# Antibody variants against a bacterial response regulatory domain

Target, a bacterial response regulatory domain-containing protein: MPLFNVMVIDDEIDFMETIVNRLQKRNLKAVGVGSGEEALKLIDQESFDVILLDIKMPGGMDGIETLREIKRRQPLAEVILLTGHASVETSIEGMKLGAFDYLLKPMKFEEVLIKMAAAFEKKALHEGKICGAKIQELRRPGDR

Starting antibody Fv: VH: QVQLQESGPGLVKPSETLSLTCTVSGFSVSDHFWHWVRQAPGKGLEWLGVIFDDGETYYNTPFTSRLTISVDTSKNQFSLKLSSVTAADTAVYYCARQNNNAFDHWGQGTLVTVSS VL: EIVLTQSPDFQSVTPKEKVTITCRASQSVGIQLHWYQQKPDQSPKLLIKHIPLLQSGIPSRFSGSGSGTDFTLTINSLEAEDAATYYCQQNYELPLTFGQGTKLEIK

The two are predicted to dock like this:
């Protein structure tokens, strides 16, 4: 069974790293980056199945630009947008550009896992792959 | 400024327990994954084990029966105990922080010699 | 367990030359391959994470490339301060493993 690769893109480094570390404890192949530019360097090197993307990133590439480039380069990657209340209208734009779903900050890790499991399930059905054991791992209660 | 500092006895007798503590400053020990790595004189780096942010551990295969890693959140420290040591356990011992898959901060290292 | 094999074990190099060090994994590690520098009597220092991302504060003469099983660390114009031992490390799966090391010395 192929392993799903996950990327977390968020300029809030402590938040991004916390999510990555918790995903890794669940034996997911997760990596974090702090910018859209860094994300695209990794996208050029490896396929990613699910990507958590902060929509509001100051400086260089913003979240919508990053989403557009991700979907152009890896159209089968499922992108979950991370958004604040002030960014809801931008999240609607992202959904029109092909994002899988969004999550409002602040959020609990369990909410992240629920959305990721749904994205993995969609990706598995689209690629004709069976990923049931991995999806159930994400839905397992009791992550601390 | 993040700092990790190993402390403990530099000399341990064969068959006894090697015990080291890593004191963390600049970050909470509860927020990251913490590792022990050792390096025998003139040799490469050898990964010993990790303690996760929830207190669970994973030890490298050769050490599963002898190694204990623990955390003391009140002192912002984590510790290593390696039982039944032999001369083969003589090494510099490093503590390290895992962040985004890599070890971005290391202690200065402490030499532990196992000798009669 | 994933074995990382570095090549060469040792290299004597001239300043300003390009130096290439390789790391081969016994199975795919994707991009979960990191490089550390260790100078004599010092702790290891992170150079490159998640091939090819350069760690903040590391000189641009260092670069990393590769994916899967074959990885390369390149120093494009060697400086005397780069004399050190270099280690690759995978964090793709537990137990974490290091390569055996590559020692660079200045001629």
């Amino acid at each position: 069974m192929p392993l799903f690769n996950v990327m977390v893109i968020d300029d809030e480094i402590d938040f991004m790293e916390t999510i990555v570390n918790r995903l890794q404890k669940r034996n997911l192949k997760a990596v974090g980056v702090g910018s859209g530019e860094e994300a695209l360097k990794l996208i050029d090197q490896e396929s990613f199945d699910v990507i958590l993307l902060d929509i509001k990133m100051p400086g260089g590439m913003d979240g919508i630009e990053t989403l557009r480039e991700i979907k152009r380069r890896q159209p089968l990657a499922e992108v979950i947008l991370l958004t604040g209340h002030a960014s809801v209208e931008t999240s609607i734009e992202g959904m029109k550009l092909g994002a899988f779903d969004y999550l409002l900050k602040p959020m609990k890790f369990e909410e992240v896992l629920i959305k990721m499991a749904a994205a993995f399930e969609k990706k598995a059905l689209h690629e004709g792959k069976i990923c049931g054991a991995k999806i159930q791992e994400l839905r397992r209660p009791g992550d601390r | 400024q993040v700092q990790l500092q190993e402390s403990g006895p530099g000399l341990v007798k064969p068959s006894e327990t090697l015990s080291l503590t890593c004191t963390v400053s600049g970050f909470s020990v509860s927020d990251h994954f913490w590792h022990w790595v050792r390096q025998a004189p003139g040799k490469g780096l050898e990964w010993l084990g990790v303690i996760f942010d929830d207190g669970e551990t994973y030890y490298n295969t050769p050490f599963t029966s002898r190694l204990t890693i623990s955390v003391d959140t009140s002192k912002n420290q984590f510790s290593l105990k390696l039982s039944s040591v032999t001369a083969a356990d003589t090494a510099v011992y490093y503590c390290a922080r895992q962040n985004n898959n890599a070890f971005d901060h290391w202690g200065q290292g402490t030499l532990v010699t196992v000798s009669s | 367990e994933i074995v990382l094999t570095q090549s060469p074990d040792f290299q004597s190099v001239t300043p300003k030359e390009k130096v290439t060090i390789t790391c081969r994994a016994s199975q795919s590690v994707g991009i979960q391959l990191h490089w550390y520098q260790q100078k004599p009597d010092q702790s290891p220092k992170l150079l490159i994470k998640h091939i090819p991302l350069l760690q903040s504060g590391i000189p641009s003469r260092f670069s990393g490339s590769g994916s899967g099983t074959d990885f390369t660390l390149t120093i494009n114009s060697l400086e005397a301060e780069d004399a050190a031992t270099y280690y690759c490390q995978q964090n793709y799966e537990l137990p974490l493993t290091f390569g055996q090391g590559t020692k660079l010395e200045i001629k």

The site spanned a helical face carrying Glu17, Asn21, Gln24 and Lys25, a strand from Lys29 to Val33, and a second helix carrying Glu38, Lys41, Leu42 and Gln45, followed by Glu46 in a loop. Antibody residues are marked HC (heavy chain) or LC (light chain), and unmarked residues belong to the target. Numbering is sequential along each chain.

All structures and binding outcomes here were computed, and none was measured. Each trial was built on and compared with the reference, the best design up to that point.

## Trial 1: arginine in place of HC Asp31, aspartate in place of HC Phe52

HC Asp31 had no stable target contact, while HC Phe52 rested against Lys25. Predicted affinity increased greatly, and this variant became the reference. HC Arg31 hydrogen-bonded to Thr18, neighbouring HC His32 gained a hydrogen bond to Asn21, and HC Asp52 only grazed Lys25. Closer engagement of the helix by CDR-H1 may have helped, as may negative charge near the lysine, but the mutations were not tested separately.

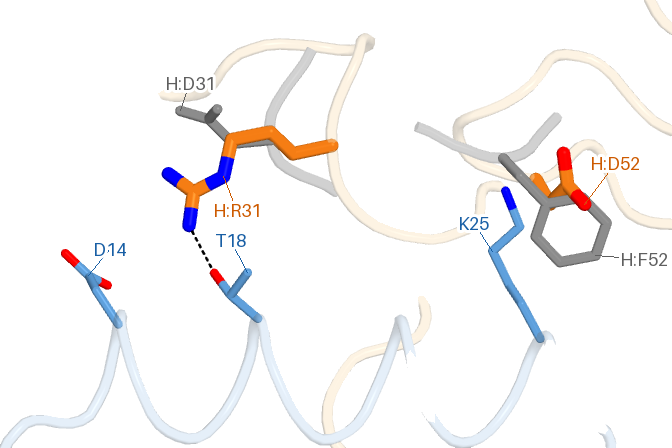
Arginine in place of HC Asp31 and aspartate in place of HC Phe52, with old side chains gray, new ones orange, and target Asp14, Thr18 and Lys25 blue. Here and below, any dashes link polar atoms that lie close in one sampled model; the text follows the consensus of the predictions, so the two can differ.

## Trial 2: valine in place of LC Pro52

The proline, in CDR-L2, lay against Leu42 and Gln45. Computed binding went up, and the mutation was kept. Valine contacted Lys41 and Gln45, while LC Ile31 regained contact with Leu42. A small branched side chain may fit this helix better than the proline ring.

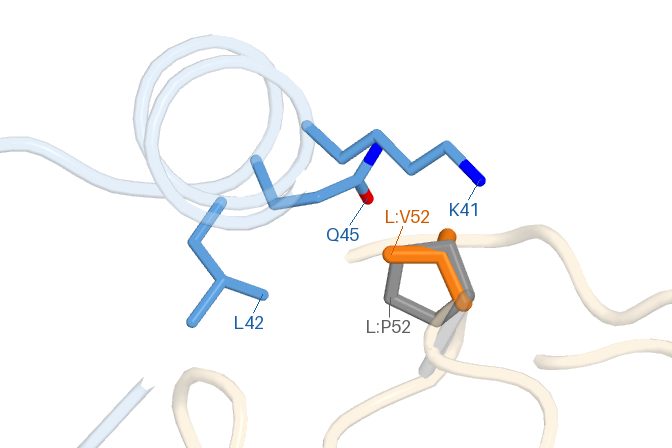
Valine in place of LC Pro52, beside Lys41, Leu42 and Gln45.

## Trial 3: aspartate in place of HC Phe33

This CDR-H1 ring leaned on Asn21 and Lys25. The mutation was predicted to be neutral, so the reference stood. Aspartate formed a salt bridge with Lys25, but HC Asp54 lost its own, and HC His32 lost its hydrogen bonds to Glu17 and Asn21. Gains and losses probably cancelled.

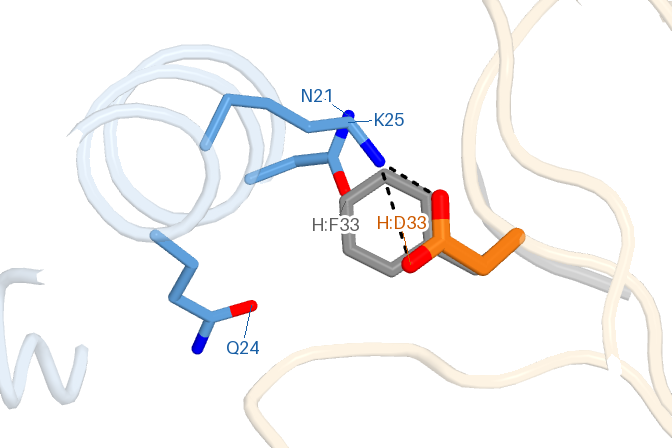
Aspartate in place of HC Phe33, with Asn21, Gln24 and Lys25.

## Trial 4: glutamate in place of HC Asn100, arginine in place of LC Tyr92

HC Asn100 in CDR-H3 hydrogen-bonded to the Gly32 backbone. LC Tyr92 in CDR-L3 lay against Lys29 and bonded to it through its own backbone. Predicted affinity decreased sharply, and neither mutation was kept. The complex could not be modelled with confidence, leaving no reliable contacts to explain the loss.

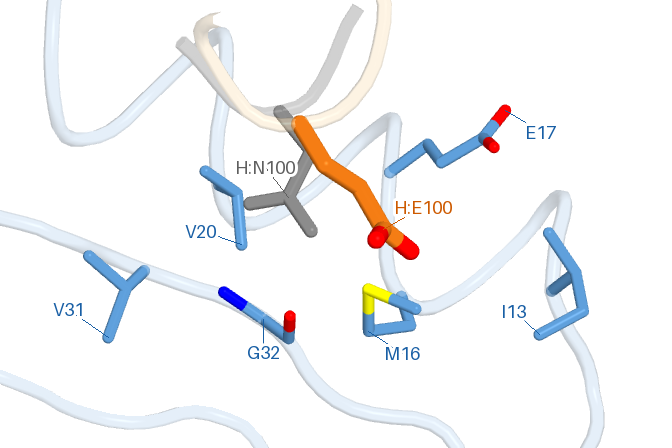
Glutamate in place of HC Asn100, with target residues including Glu17, Val20 and Gly32.

## Trial 5: aspartate in place of LC Val52

The valine sat against Lys41 and Gln45. Computed binding went down steeply, so valine stayed. Aspartate hydrogen-bonded to Gln45 but made no salt bridge with Lys41. That bond probably could not repay the lost packing and the cost of drawing a charge out of water.

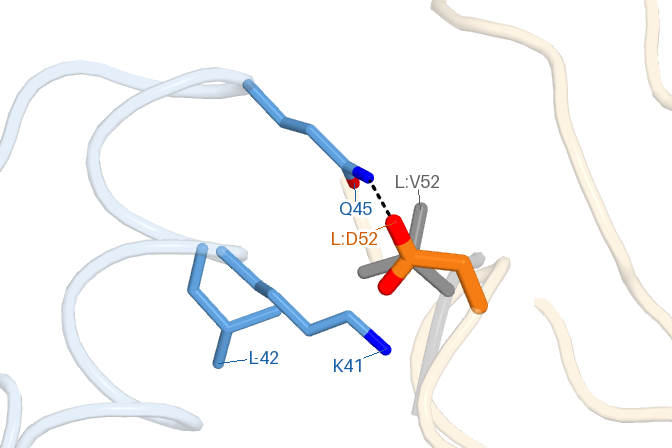
Aspartate in place of LC Val52, near Lys41, Leu42 and Gln45.

## Trial 6: threonine in place of HC Asp54, proline in place of LC Val52

HC Asp54 in CDR-H2 formed a salt bridge with Lys25, and LC Val52 touched Lys41 and Gln45. The pair was predicted to be deleterious and was dropped. Threonine still touched Lys25 without the charge pairing, and proline shifted to Leu42. Undoing trial 2 likely contributed, leaving the cost of the threonine uncertain.

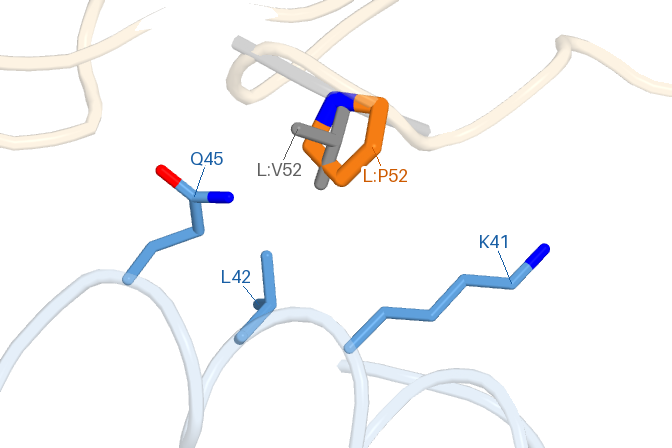
Proline in place of LC Val52, alongside Lys41, Leu42 and Gln45.

## Trial 7: valine in place of HC Asn101

This CDR-H3 asparagine hydrogen-bonded to the Ala30 backbone. A large decrease in predicted affinity left the reference unchanged. Valine made only marginal contact with Gln24 and Ala30. Its side chain cannot form hydrogen bonds, which suggests that the strand needed a polar partner here.

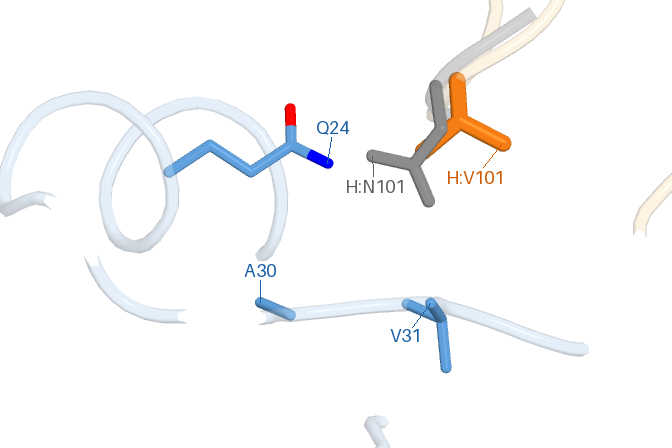
Valine in place of HC Asn101, with Gln24, Ala30 and Val31.

## Trial 8: asparagine in place of HC Arg31, tyrosine in place of HC His32, glutamate in place of LC Gln32

HC Arg31 hydrogen-bonded to Thr18, and HC His32 to Glu17 and Asn21, while LC Gln32 just brushed Ala30. Computed binding went up, and all three mutations entered the reference. The backbone of HC Asn31 bonded to Asn21, but HC Tyr32 scarcely reached the target and LC Glu32 made no lasting contact. In CDR-H3, HC Asn99 gained a hydrogen bond to Asn21, and HC Asn101 to Gln24. The benefit may have come indirectly from a better-seated loop, and no single mutation could be credited.

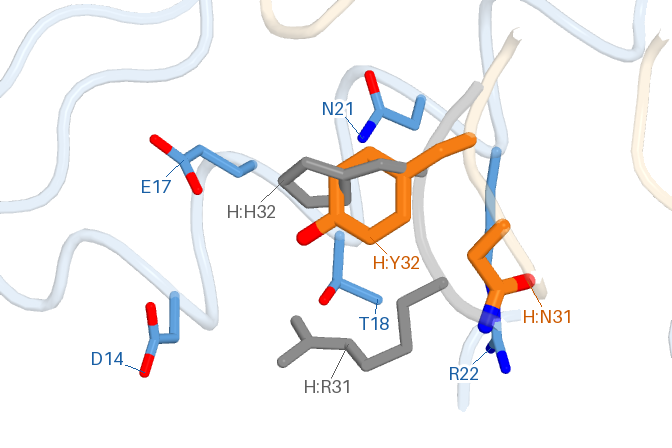
Asparagine in place of HC Arg31 and tyrosine in place of HC His32, near Glu17, Thr18 and Asn21.

## Trial 9: glutamate in place of LC His50

The histidine, in CDR-L2, rested on Val31. Predicted affinity was essentially unchanged, and histidine was retained. Glutamate touched Val31 and Leu42, while LC Ile31 traded Val31 for Leu42. The packing seemed to be redistributed with little net effect.

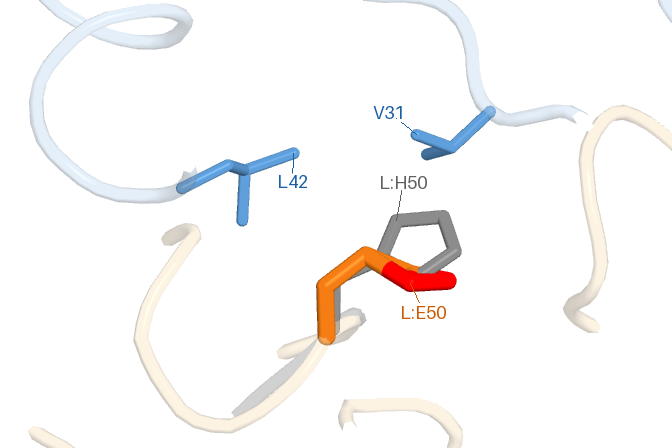
Glutamate in place of LC His50, beside Val31 and Leu42.

## Trial 10: lysine in place of HC Asn99, arginine in place of LC Gly30, asparagine in place of LC Ile31

HC Asn99 hydrogen-bonded to Glu17 and Asn21. In CDR-L1, LC Gly30 skimmed Glu46, and LC Ile31 nestled against Val31, Gln45 and Glu46. The combination was predicted to be strongly deleterious and was discarded. HC Lys99 formed a salt bridge with Glu17, as did LC Arg30 with Glu46, and LC Asn31 hydrogen-bonded to Glu46. These pairings apparently could not offset the lost nonpolar packing or the lost bond to Asn21, though the causes were not separated.

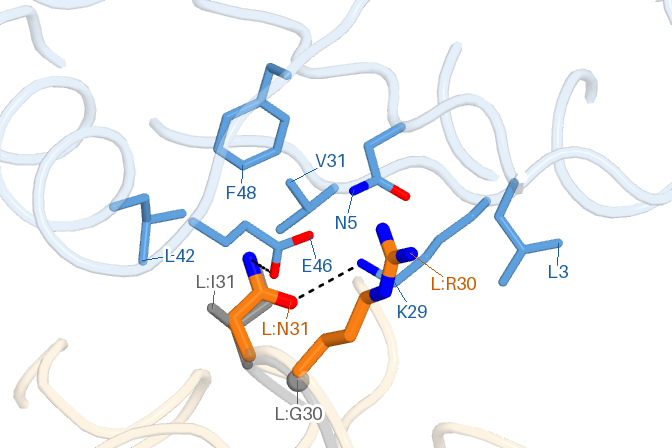
Arginine in place of LC Gly30 and asparagine in place of LC Ile31, near Leu3, Val31 and Glu46.

## Trial 11: leucine in place of HC Asn100

The asparagine lay against Gly32 and hydrogen-bonded to its backbone. Computed binding went far down, and the reference stood. Leucine spread across Met16, Glu17, Val20 and Gly32, but the backbone bond vanished, as did the bond from HC Asn99 to Asn21. Well-placed polar groups likely mattered more here than broader hydrophobic contact.

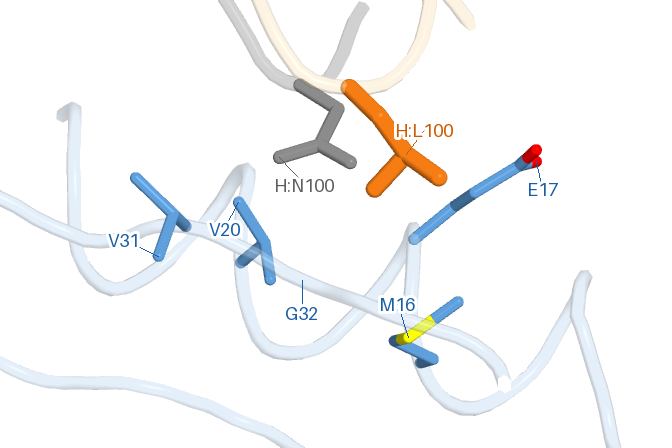
Leucine in place of HC Asn100, among Met16, Glu17, Val20, Val31 and Gly32.

## Trial 12: tryptophan in place of HC Asp53

This CDR-H2 aspartate formed a salt bridge with Lys25. The mutation was predicted to be neutral and was not carried forward. Tryptophan lay across Asn21, Arg22 and Lys25, while HC Asp52 took over the salt bridge. Neighbouring aspartates seemed able to cover for one another.

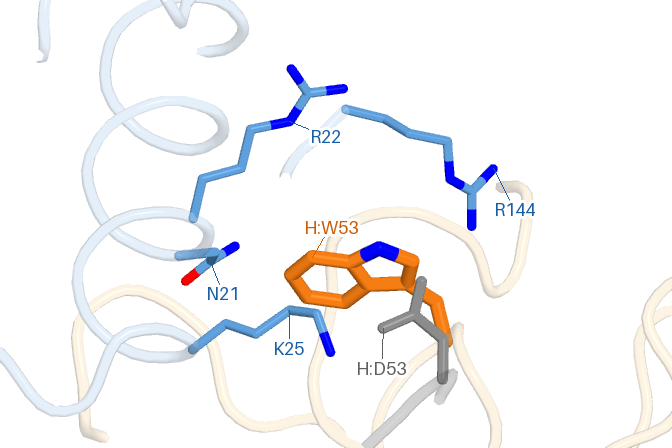
Tryptophan in place of HC Asp53, near Asn21, Arg22 and Lys25.

## Trial 13: phenylalanine in place of LC His50, arginine in place of LC Leu53, asparagine in place of LC Tyr92

LC His50 touched Val31, LC Leu53 sat among Glu38, Lys41 and Leu42, and the backbone of LC Tyr92 bonded to Lys29. Predicted affinity decreased greatly, so the set was dropped. LC Phe50 contacted Val31 and Leu42, and LC Asn92 hydrogen-bonded to Lys29. LC Arg53 paired with Glu38 and bonded to the Gly32 backbone, but left Lys41 and Leu42. Losing the leucine's packing or the tyrosine ring may have been responsible.

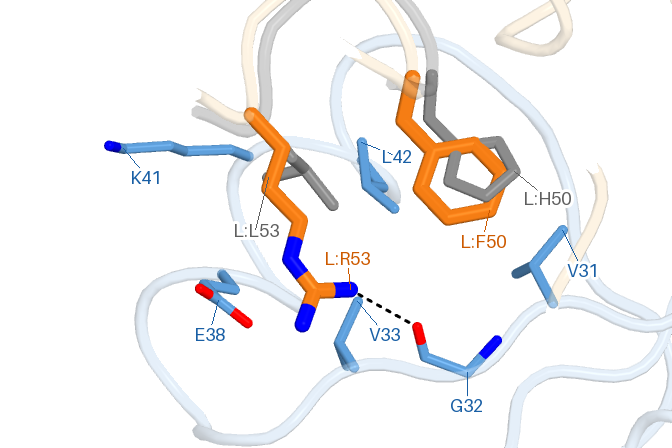
Phenylalanine in place of LC His50 and arginine in place of LC Leu53, near Val31, Gly32, Glu38 and Leu42.

## Trial 14: glutamate in place of HC Phe33, phenylalanine in place of HC Asn101, aspartate in place of LC Tyr92

HC Phe33 leaned on Gln24 and Lys25, HC Asn101 bonded to Gln24 and the Ala30 backbone, and LC Tyr92 held Lys29 through its own backbone. Computed binding went down sharply, and none was kept. HC Glu33 had no stable contact, HC Phe101 pressed against Gln24 and Val31, and LC Asp92 formed a salt bridge with Lys29. Given trial 7, losing HC Asn101 was a plausible cause, although not isolated here.

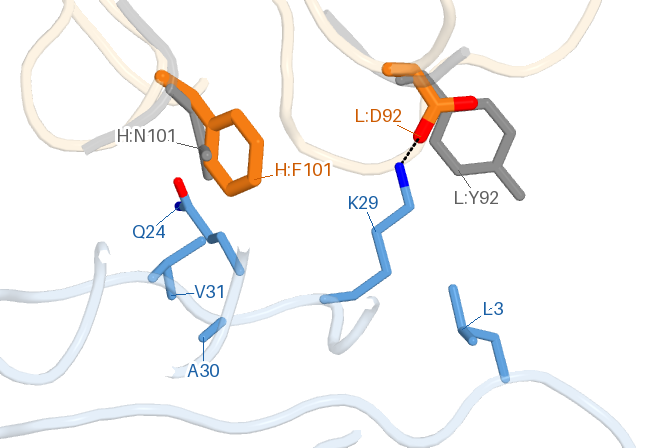
Phenylalanine in place of HC Asn101 and aspartate in place of LC Tyr92, near Gln24, Lys29, Ala30 and Val31.

## Trial 15: tyrosine in place of LC Gly30

The glycine made only glancing contact with Glu46. Computed binding stayed about level, and the reference remained. Tyrosine lay against Asn5 and Glu46 and hydrogen-bonded to Asn5 and the Ser47 backbone. At the rim of the site, these bonds may simply have replaced bonds to water.

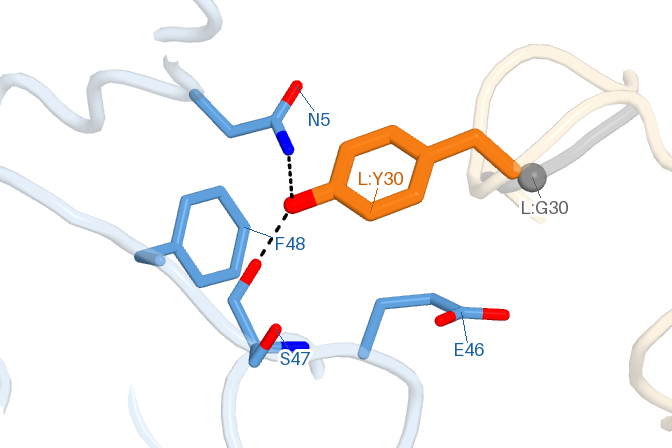
Tyrosine in place of LC Gly30, with Asn5, Glu46, Ser47 and Phe48.

## Trial 16: glutamate in place of HC Asn31, isoleucine in place of LC Leu53

HC Asn31 bonded through its backbone to Asn21, and LC Leu53 touched Glu38, Lys41 and Leu42. Predicted affinity decreased, and the pair was set aside. Both replacements preserved those contacts, and HC Glu31 added a salt bridge with Arg22. LC Tyr92 lost its bond to Lys29, but the contacts otherwise did little to explain the result.

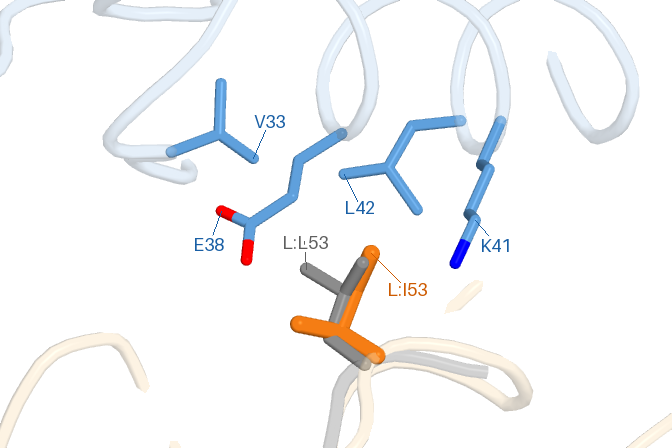
Isoleucine in place of LC Leu53, with Val33, Glu38, Lys41 and Leu42.

## The final design

The trial 8 variant was the best overall, with predicted affinity far above that of the start. It differed from the start by HC Asn31, HC Tyr32, HC Asp52, LC Glu32 and LC Val52, and its interface was modelled with confidence.

Final sequence: VH: QVQLQESGPGLVKPSETLSLTCTVSGFSVSNYFWHWVRQAPGKGLEWLGVIDDDGETYYNTPFTSRLTISVDTSKNQFSLKLSSVTAADTAVYYCARQNNNAFDHWGQGTLVTVSS VL: EIVLTQSPDFQSVTPKEKVTITCRASQSVGIELHWYQQKPDQSPKLLIKHIVLLQSGIPSRFSGSGSGTDFTLTINSLEAEDAATYYCQQNYELPLTFGQGTKLEIK

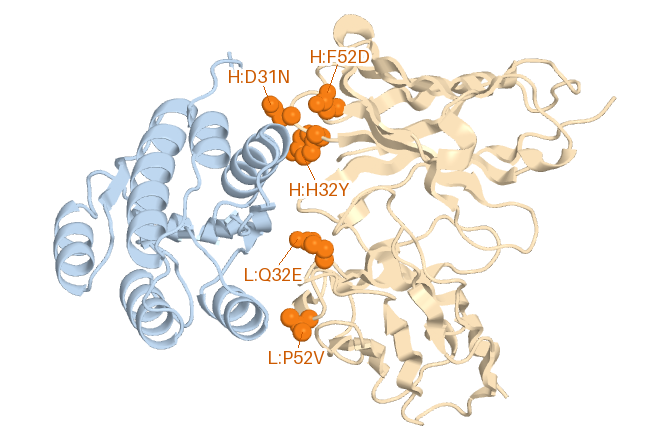
The final complex, with the target pale blue, the antibody pale orange and side chains that differ from the start as orange spheres.

## What the target wants from a binder

The predictions favored short polar side chains facing the strand, with HC Asn100 bonding to the Gly32 backbone and HC Asn101 to the Ala30 backbone and Gln24. Against the second helix they favored compact nonpolar packing, with valine preferred to proline and especially aspartate at LC position 52. LC Ile31 and LC Leu53 appeared to extend that patch, while HC Asn99 held Glu17 and Asn21 and LC Tyr92 held Lys29, although these were changed only in combinations. Lys25 was consistently offered an acidic partner, whose exact position seemed flexible.

HC Phe33, HC Asp53, LC Gly30 and LC His50 each tolerated a replacement without predicted gain. The predictions argued against hydrophobic residues at HC positions 100 and 101, and against trading backbone hydrogen bonds or nonpolar packing for extra salt bridges.